The target is a BON domain-containing protein from a Planctomycetales bacterium.

Target sequence: MALSTDLKNASHPGQTSSTVDDIEREVEKRLHFSQHAGLRHITYRIDGGTVVLHGRVPSYYLKQLAQVKVTCVPGVECVENRIEVAVN

Starting nanobody, numbered sequentially like the target: EVQLQASGGGFVQPGGSLRLSCAASGSISSIYVMGWFRQAPGKEREFVSAIRVIGGVLSYYADSVKGRFTISRDNSKNTVYLQMNSLRAEDTATYYCAPIFGDGSDLDYDYWGQGTQVTVSS

Folding the sequences together gives this model.
């Protein structure tokens, strides 16, 4: 948890541009609160406008879905999908 | 309520090209991503490609179509396009477009796109 100072720099003086904190919140919501339980264990790192996804899912469909849901987040410019598919 | 209309399908020989269109109407302000799916007879619906239509452009492709298909958008027409090159017999399917909304909902939208038939055969 070494991000607190950067997360506090978010300002809302009429701009709609997302900060990293805003992007992280939206990514967390779409993965962690997903109806698809397999997405709730996915971890991510946000570097500017790039989201890097890690974890394991039981299907190729869930790997694709994680990427699409993160793609929904305004301010995301690139998604690097390193999720592994562990078919069971 | 959102309505999507897919069009541009047809008959083409292997190696040929087609461009599909998906026009959105109705409550379109809630659509964040438009995606293409396909379904061949006797098979389950399969994801093909998606593009973000809110904010900056970001595209995603299934591995089976990467390098052959290109998705694009024209926000002035609320339309996305799927350019399909180097078509193969296995691309034969009905192609559907469906929205993904800002809340991330994805289960109900398989019904919303109108399908267009793509047939690749010699």
């Amino acid at each position: 948890m070494a991000l607190s100072t950067d997360l506090k720099n978010a300002s809302h003086p009429g701009q709609t541009s997302s900060t990293v904190d805003d992007i992280e919140r939206e990514v967390e919501k779409r993965l962690h609160f997903s109806q698809h339980a397999g997405l709730r264990h996915i971890t991510y790192r946000i570097d500017g406008g790039t989201v890097v996804l890690h974890g394991r899912v039981p299907s190729y469909y869930l790997k694709q879905l994680a990427q699409v849901k993160v793609t929904c987040v305004p301010g995301v410019e690139c998604v690097e999908n390193r999720i592994e598919v562990a078919v069971n | 309520e959102v309505q999507l209309q897919a069009s541009g399908g047809g008959f083409v020989q292997p190696g040929g090209s087609l461009r599909l269109s998906c026009a959105a109407s109705g409550s379109i302000s809630s659509i964040y991503v438009m995606g293409w799916f396909r379904q061949a007879p006797g098979k389950e619906r399969e994801f093909v490609s998606a593009i973000r239509v809110i904010g900056g452009v970001l595209s995603y492709y299934a591995d089976s179509v990467k390098g052959r298909f290109t998705i694009s958008r024209d926000n002035s027409k609320n339309t996305v396009y799927l350019q399909m090159n180097s078509l193969r017999a296995e691309d034969t399917a009905t192609y559907y477009c469906a929205p993904i909304f800002g809340d991330g909902s994805d289960l109900d939208y398989d019904y919303w796109g109108q399908g267009t038939q793509v047939t690749v055969s010699s």

All structures and binding effects here are computed predictions, not measurements.

Problem: Compared with the starting nanobody, our first incumbent, does the Y32I, R52H mutant bind better?

Solution: No, predicted binding declines. In the incumbent, Y32 of CDR1 rests against target C72, while R52 of CDR2 packs on target T71 and hydrogen-bonds to the backbone at T71, V73 and V76. Histidine lacks arginine's reach, which may matter, but the mutant cannot be placed reliably and either change could be responsible.

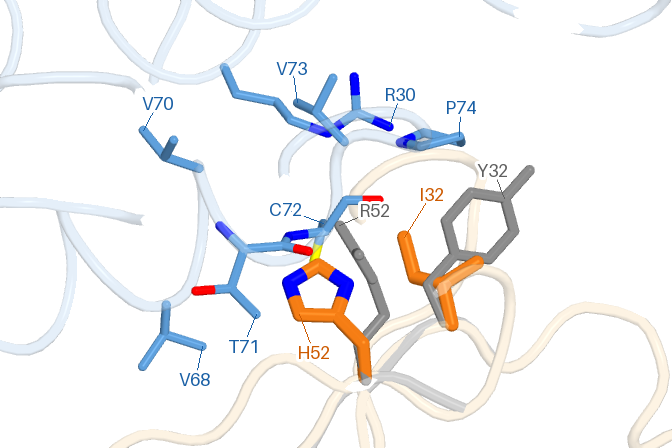
R52H and Y32I on the earlier pose near target T71, C72 and V73, with old side chains gray, new ones orange and target residues blue. These views use one predicted model apiece and draw its polar contacts as dashes; the text goes by what most predictions agree on, which may be fewer bonds.

Problem: Does R52L with G104D improve or worsen binding?

Solution: It worsens predicted binding. Leucine's side chain cannot replace arginine's hydrogen bonds, and aspartate may constrain CDR3 where the G104 backbone bonds to target K69. With no dependable pose, both explanations remain inferences.

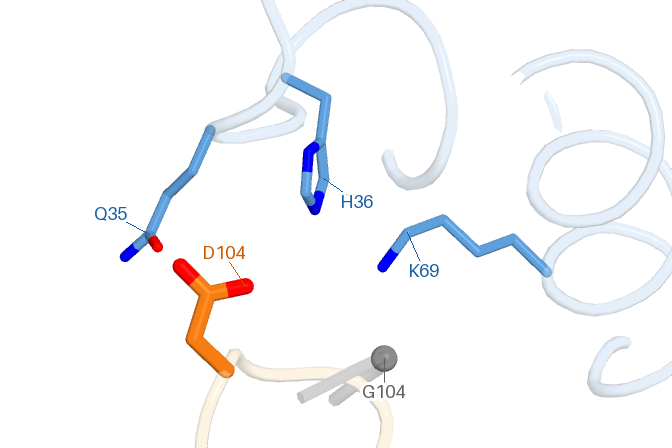
G104D on the earlier pose, with target Q35, H36 and K69.

Problem: If we introduce I100F, F101N and G102D into CDR3, does binding go down?

Solution: No, it holds roughly steady in the prediction, and the incumbent stays. I100 packs against target V68 and C72, whereas F100 keeps only V68. N101 grazes target C72, as F101 did. The backbone hydrogen bonds from position 102 to target R30 and from G104 to target K69 both disappear. The contacts do not explain why these losses cost so little.

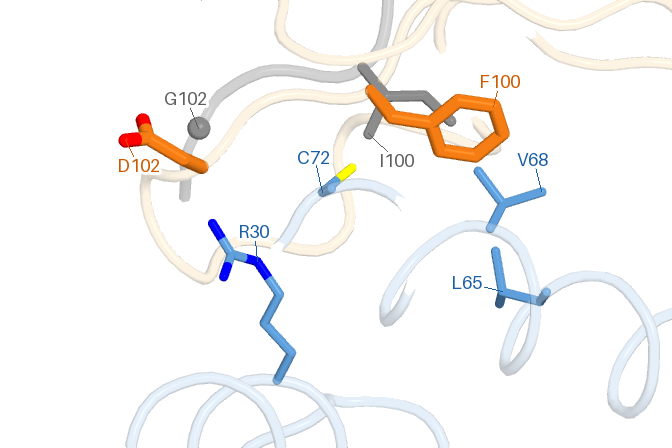
I100F and G102D with target R30, V68 and C72.

Problem: Is binding preserved, improved or reduced following R52L and G104S?

Solution: Reduced, in the model, with no clear docking position. Serine fares no better than aspartate beside target K69. That casts suspicion on the shared R52L, although losing glycine could hurt both mutants.

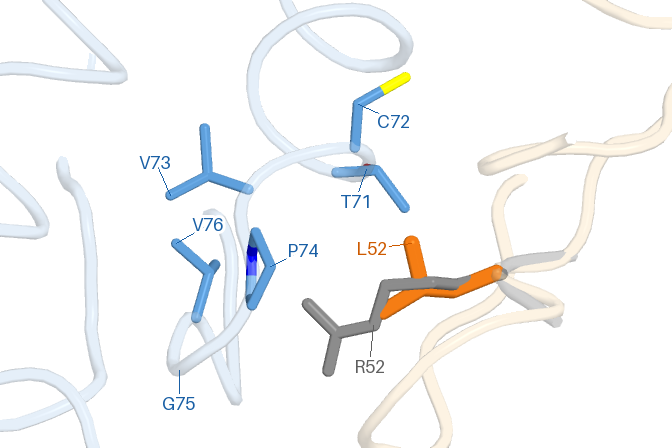
R52L on the earlier pose, along target T71 to V76.

Problem: Will the Y32F, R52Y, G104E mutant bind worse?

Solution: Yes, it is expected to, and its pose is uncertain. Phenylalanine keeps a ring for target C72, and glutamate could in principle pair with target K69. Neither evidently compensates for a combination that again removes R52's hydrogen bonds and the flexible G104.

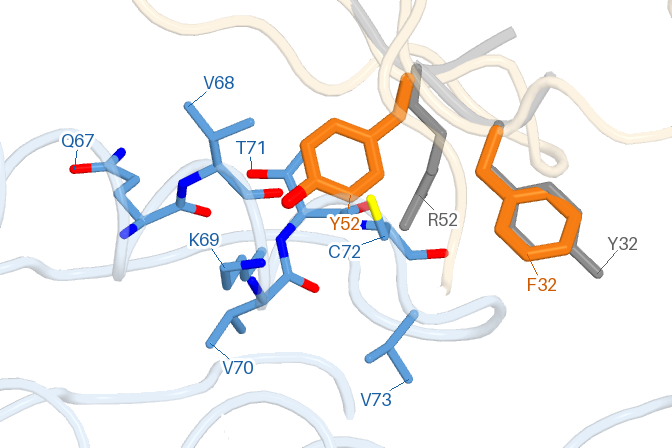
R52Y and Y32F on the earlier pose, near target K69, T71 and C72.

Problem: Does the L58K, I100H mutant improve on the incumbent?

Solution: No, computed binding falls, and no convincing complex emerges. L58 in CDR2 lies against target T71, V76 and E77, and I100 covers target V68 and C72. Making both more polar plausibly weakens this packing, despite the opposite charge that E77 offers lysine.

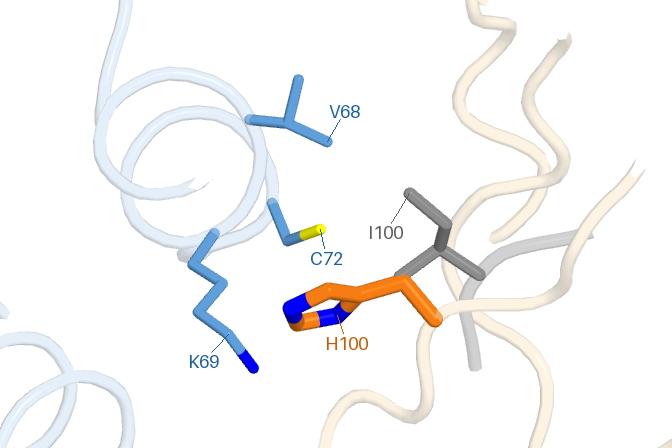
I100H with target V68, K69 and C72.

Problem: Do R52P and I54V together help or hurt binding?

Solution: They improve predicted binding greatly, giving a new incumbent. The nanobody shifts, and P52 packs against target C72 in place of arginine's hydrogen bonds. V54 brushes target P74, where I54 had no stable contact. Framework F47 gains packing on target Y61 and L65 and a backbone hydrogen bond to Q64, while I100's packing and G102's bond to target R30 are lost.

Arginine is therefore dispensable in this new pose. Compact, rigid proline may reshape CDR2 and seat the framework better on the target helix, though we cannot separate its effect from I54V's.

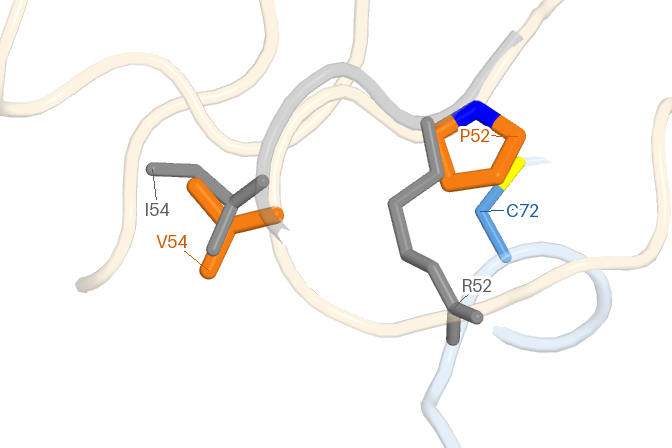
R52P and I54V near target C72, with the old binder laid onto the new pose.

Problem: If we now make P52V and S59K, does binding drop?

Solution: Yes, sharply, by prediction, and the pose becomes unreliable. Valine is small and nonpolar enough for target C72 but lacks proline's backbone constraint. Lysine also puts a long, charged chain where S59 of CDR2 just reaches target T71. Either could unsettle the loop.

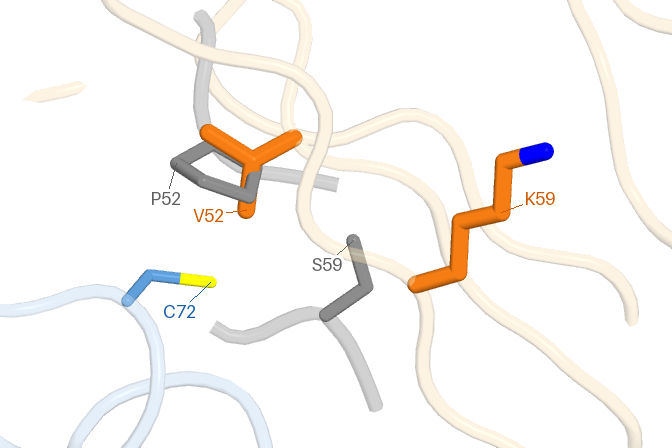
P52V and S59K with target C72.

Problem: Is binding kept, raised or lowered by G55S, L58T and I100H?

Solution: Greatly lowered, according to the model, which cannot settle on a complex. G55 in CDR2 only skims target P74, and I100 now sits loosely by target L65, V68 and K69. L58 still packs on target T71 and E77, so shortening it is a plausible cause, as is the recurring I100H.

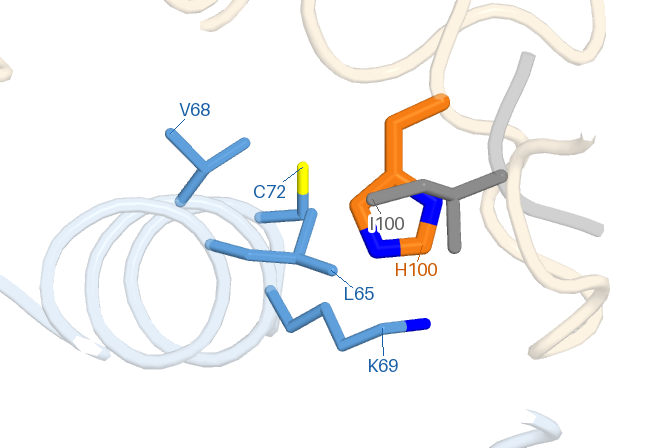
I100H with target L65, V68, K69 and C72.

Problem: Is the P52W, L58R mutant going to bind worse?

Solution: Yes, far worse in the prediction, with no trustworthy pose. Tryptophan is much larger than the proline against target C72, and arginine replaces leucine's nonpolar packing with a charge. As with lysine, nearby target E77 is apparently not enough to rescue the combination.

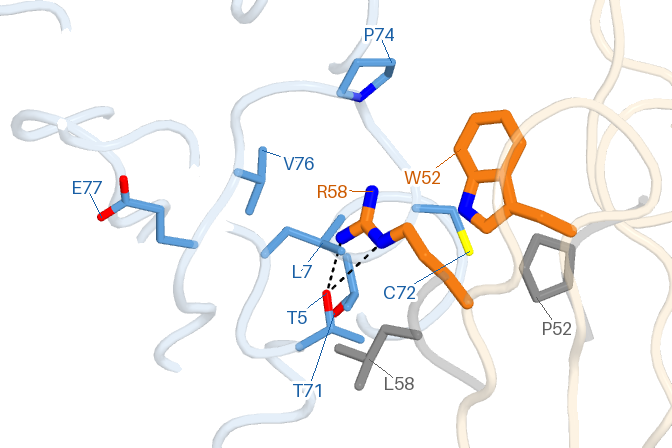
L58R and P52W with target T71, C72, V76 and E77.

Problem: Against the incumbent, does the G55S, V57G mutant show improved binding?

Solution: Yes, predicted binding improves, and this becomes the incumbent. S55 stays lightly against target P74. V57 had no persistent contact, but G57 skirts target T71 through P74. L58 trades packing on target T71 for a backbone-to-backbone hydrogen bond with it. Y32 gains a bond to the target K69 backbone and G102 regains target R30, while framework R45 loses its packing on target Y61.

Glycine may let CDR2 approach more closely, though the changes are not tested apart. G55S is evidently tolerable here, despite its earlier appearance in a weaker mutant.

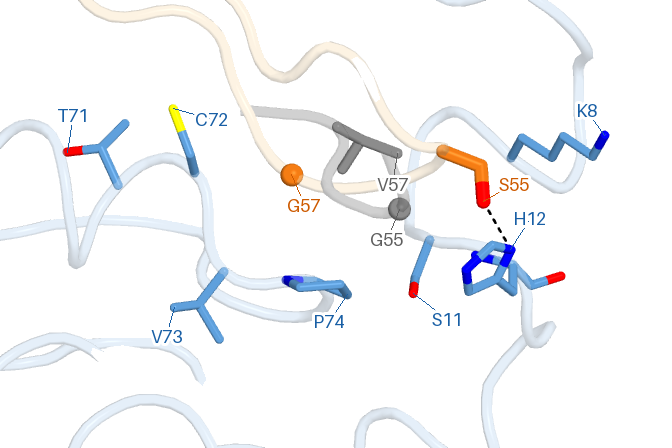
V57G and G55S near target T71 to P74, with the old binder laid onto the new pose.

Problem: Do V33Y and D106G strengthen or weaken binding?

Solution: They weaken computed binding severely, leaving the docking unresolved. V33 in CDR1 sits against target C72, where tyrosine may not fit. D106G removes CDR3's salt bridge to target K69 and hydrogen bond to H36, and may loosen the loop. We cannot divide the blame.

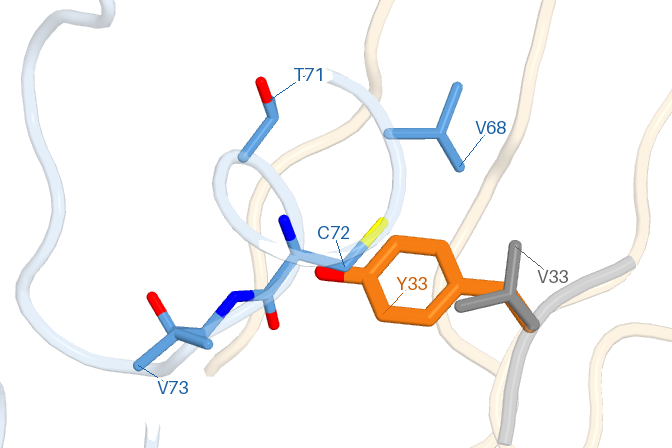
V33Y on the earlier pose, with target V68, T71 and C72.

Problem: If we introduce P52Y and G102Y, does binding go down?

Solution: Yes, the model shows a steep drop and no firm placement. Large rings replace the proline on target C72 and the glycine whose backbone bonds to target R30. Crowding at either site is a reasonable guess.

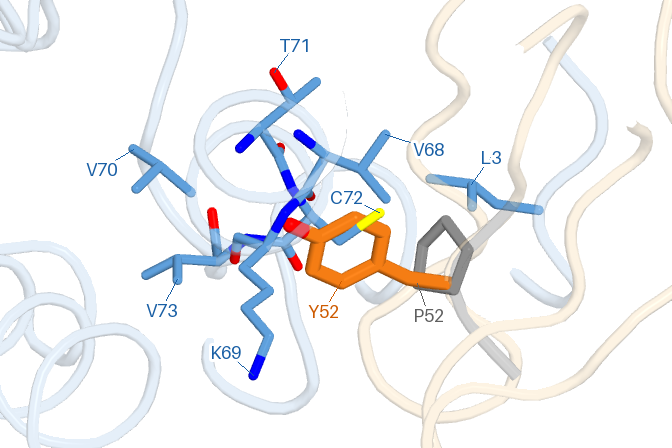
P52Y on the earlier pose, along target V68 to V73.

Problem: Is binding preserved, improved or reduced following P52R, S59N and G102D?

Solution: Predicted binding is much reduced. The restored arginine only grazes target C72, V73 and P74, without its original hydrogen bonds, and N59 loses touch with target T71. D102 keeps the backbone bond to target R30. R45 regains target Y61 and the D106 backbone bonds to target Q35, but Y32 loses its bonds to the target backbone at K69 and V73. What suited the starting pose seems not to suit this one.

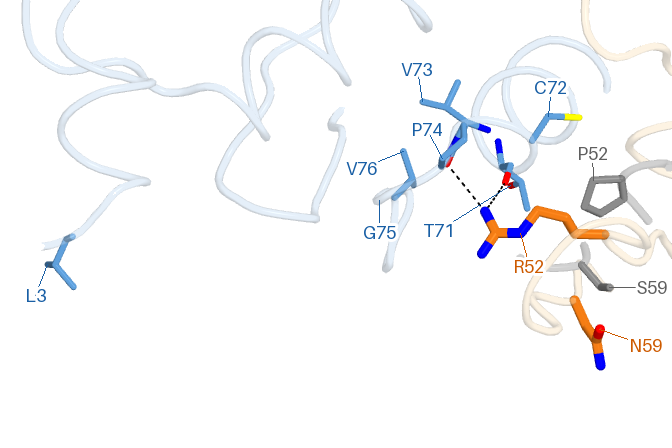
P52R and S59N with target T71 to V76.

Problem: Will the S59G, G102Y mutant bind worse?

Solution: Yes, much worse, by calculation, and its position on the target is unclear. Glycine removes serine's light touch on target T71, and tyrosine again adds bulk beside target R30. Since P52 is intact, this loss needs no change at position 52.

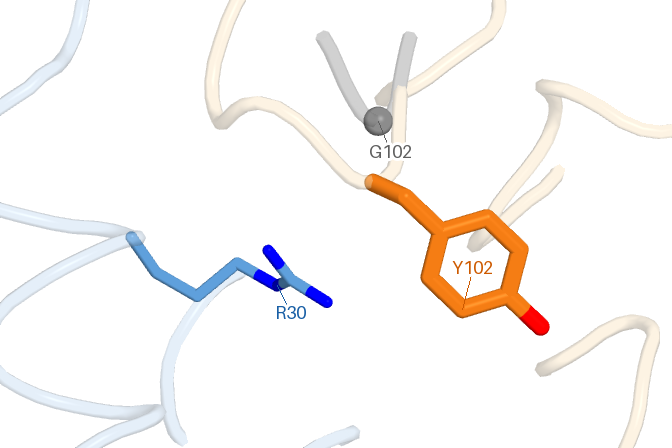
G102Y with target R30.

Problem: Does the V53T, D106L, Y109E mutant bind better than the incumbent?

Solution: Yes, modelled binding rises, and all three changes are carried forward. Positions 53 in CDR2 and 109 in CDR3 make no lasting target contact before or after. L106 gives up the salt bridge to target K69 and the hydrogen bond to H36 for a slight touch on Y61, while D103 gains packing on target F33.

The salt bridge is thus not essential, which makes V33Y or glycine's flexibility likelier culprits in the V33Y, D106G mutant. CDR3 may settle better here, but the contacts do not fully explain the gain.

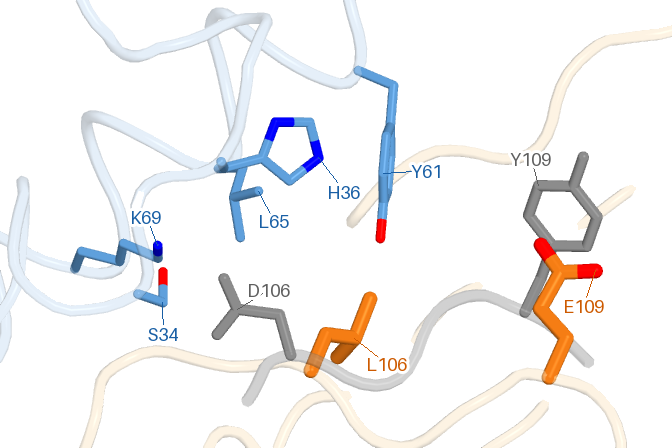
D106L and Y109E with target H36, Y61 and K69.

Problem: Does G102Y with D103E improve or worsen binding?

Solution: It worsens predicted binding greatly. Y102 loses the bond to target R30, and the longer E103 leaves target F33. Y32 also loses its packing on target R30 and C72 and its bond to the K69 backbone. New packing of F101 on target R30 and a salt bridge from E109 to target K69 do not compensate, suggesting that the original loop arrangement matters more.

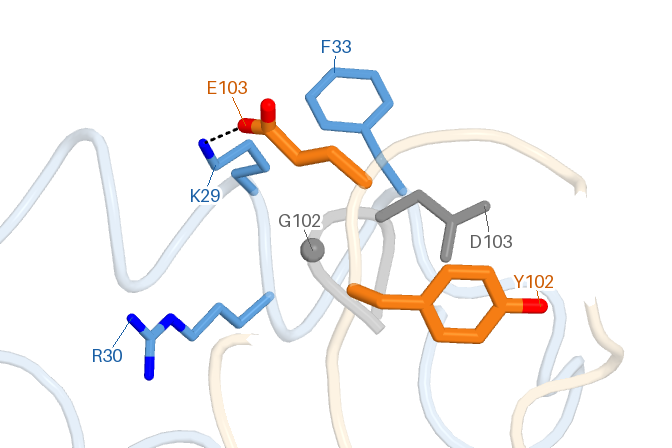
D103E and G102Y with target K29, R30 and F33.

Problem: If we make P52W, G57F and S59I, does binding fall?

Solution: Yes, heavily, in the prediction. The pose shifts, with W52 still on target C72, I59 packing on target T71 and C72, and framework Y60 on target Q64. However, F57 loses glycine's light contacts with target T71 through P74, and Y32 again loses target R30, K69 and C72. The added bulk in CDR2 probably displaces CDR1.

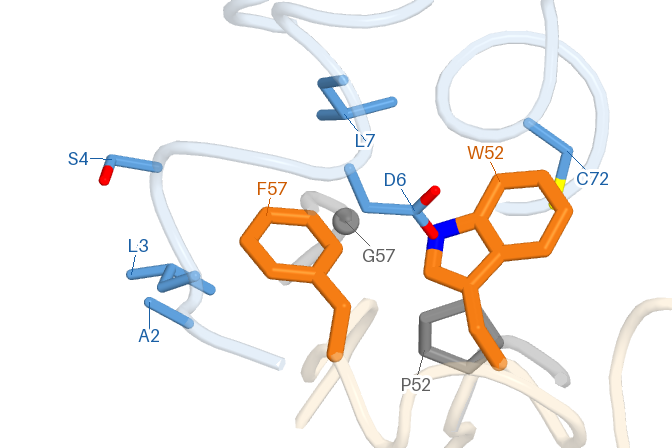
G57F and P52W with target C72 and A2 to L7, the old binder laid onto the new pose.

The best design overall carries R52P, V53T, I54V, G55S, V57G, D106L and Y109E. It is predicted to bind far better than the start, with a confidently modelled interface.

Final sequence: EVQLQASGGGFVQPGGSLRLSCAASGSISSIYVMGWFRQAPGKEREFVSAIPTVSGGLSYYADSVKGRFTISRDNSKNTVYLQMNSLRAEDTATYYCAPIFGDGSLLDEDYWGQGTQVTVSS

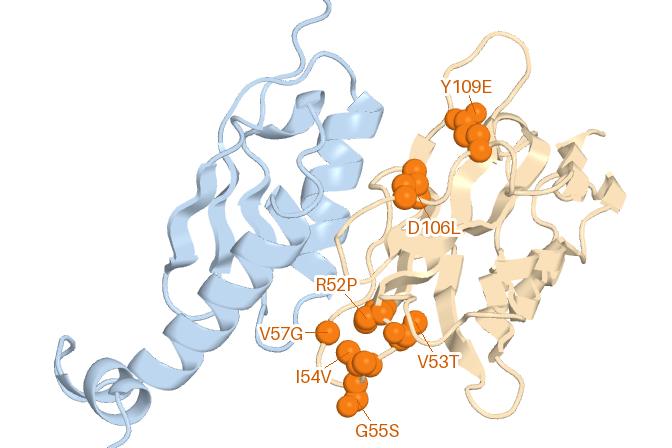
The final complex, with the target pale blue, the binder pale orange and changed side chains as orange spheres.

The predictions favor a binder that covers the target helix from Y61 to C72. Framework F37, R45 and F47 pack on target Y61, with F47 also covering Q64, L65 and V68. The binder's Y60 hydrogen-bonds to target Q64 and packs on Q67 and V68, and its small A50 also meets V68. These positions are never varied, so the case for keeping them rests on contacts alone.

Around target C72, the predictions favor compact, nonpolar V33 and P52, together with Y32, which packs on target R30 and C72 and bonds to the backbone at K69 and V73. In CDR2 they favor glycine at 57, serine at 59 and leucine at 58, which bonds backbone to backbone with target T71 and packs on E77. In CDR3, G102 and G104 offer their backbones to target R30 and K69, and D103 rests on target F33.

They disfavor large side chains at 33, 52 and 57, tyrosine at 102, histidine at 100, and polar or charged replacements for L58, though every such change is tested alongside others. Close fit and backbone hydrogen bonds appear to count for more than a salt bridge to target K69.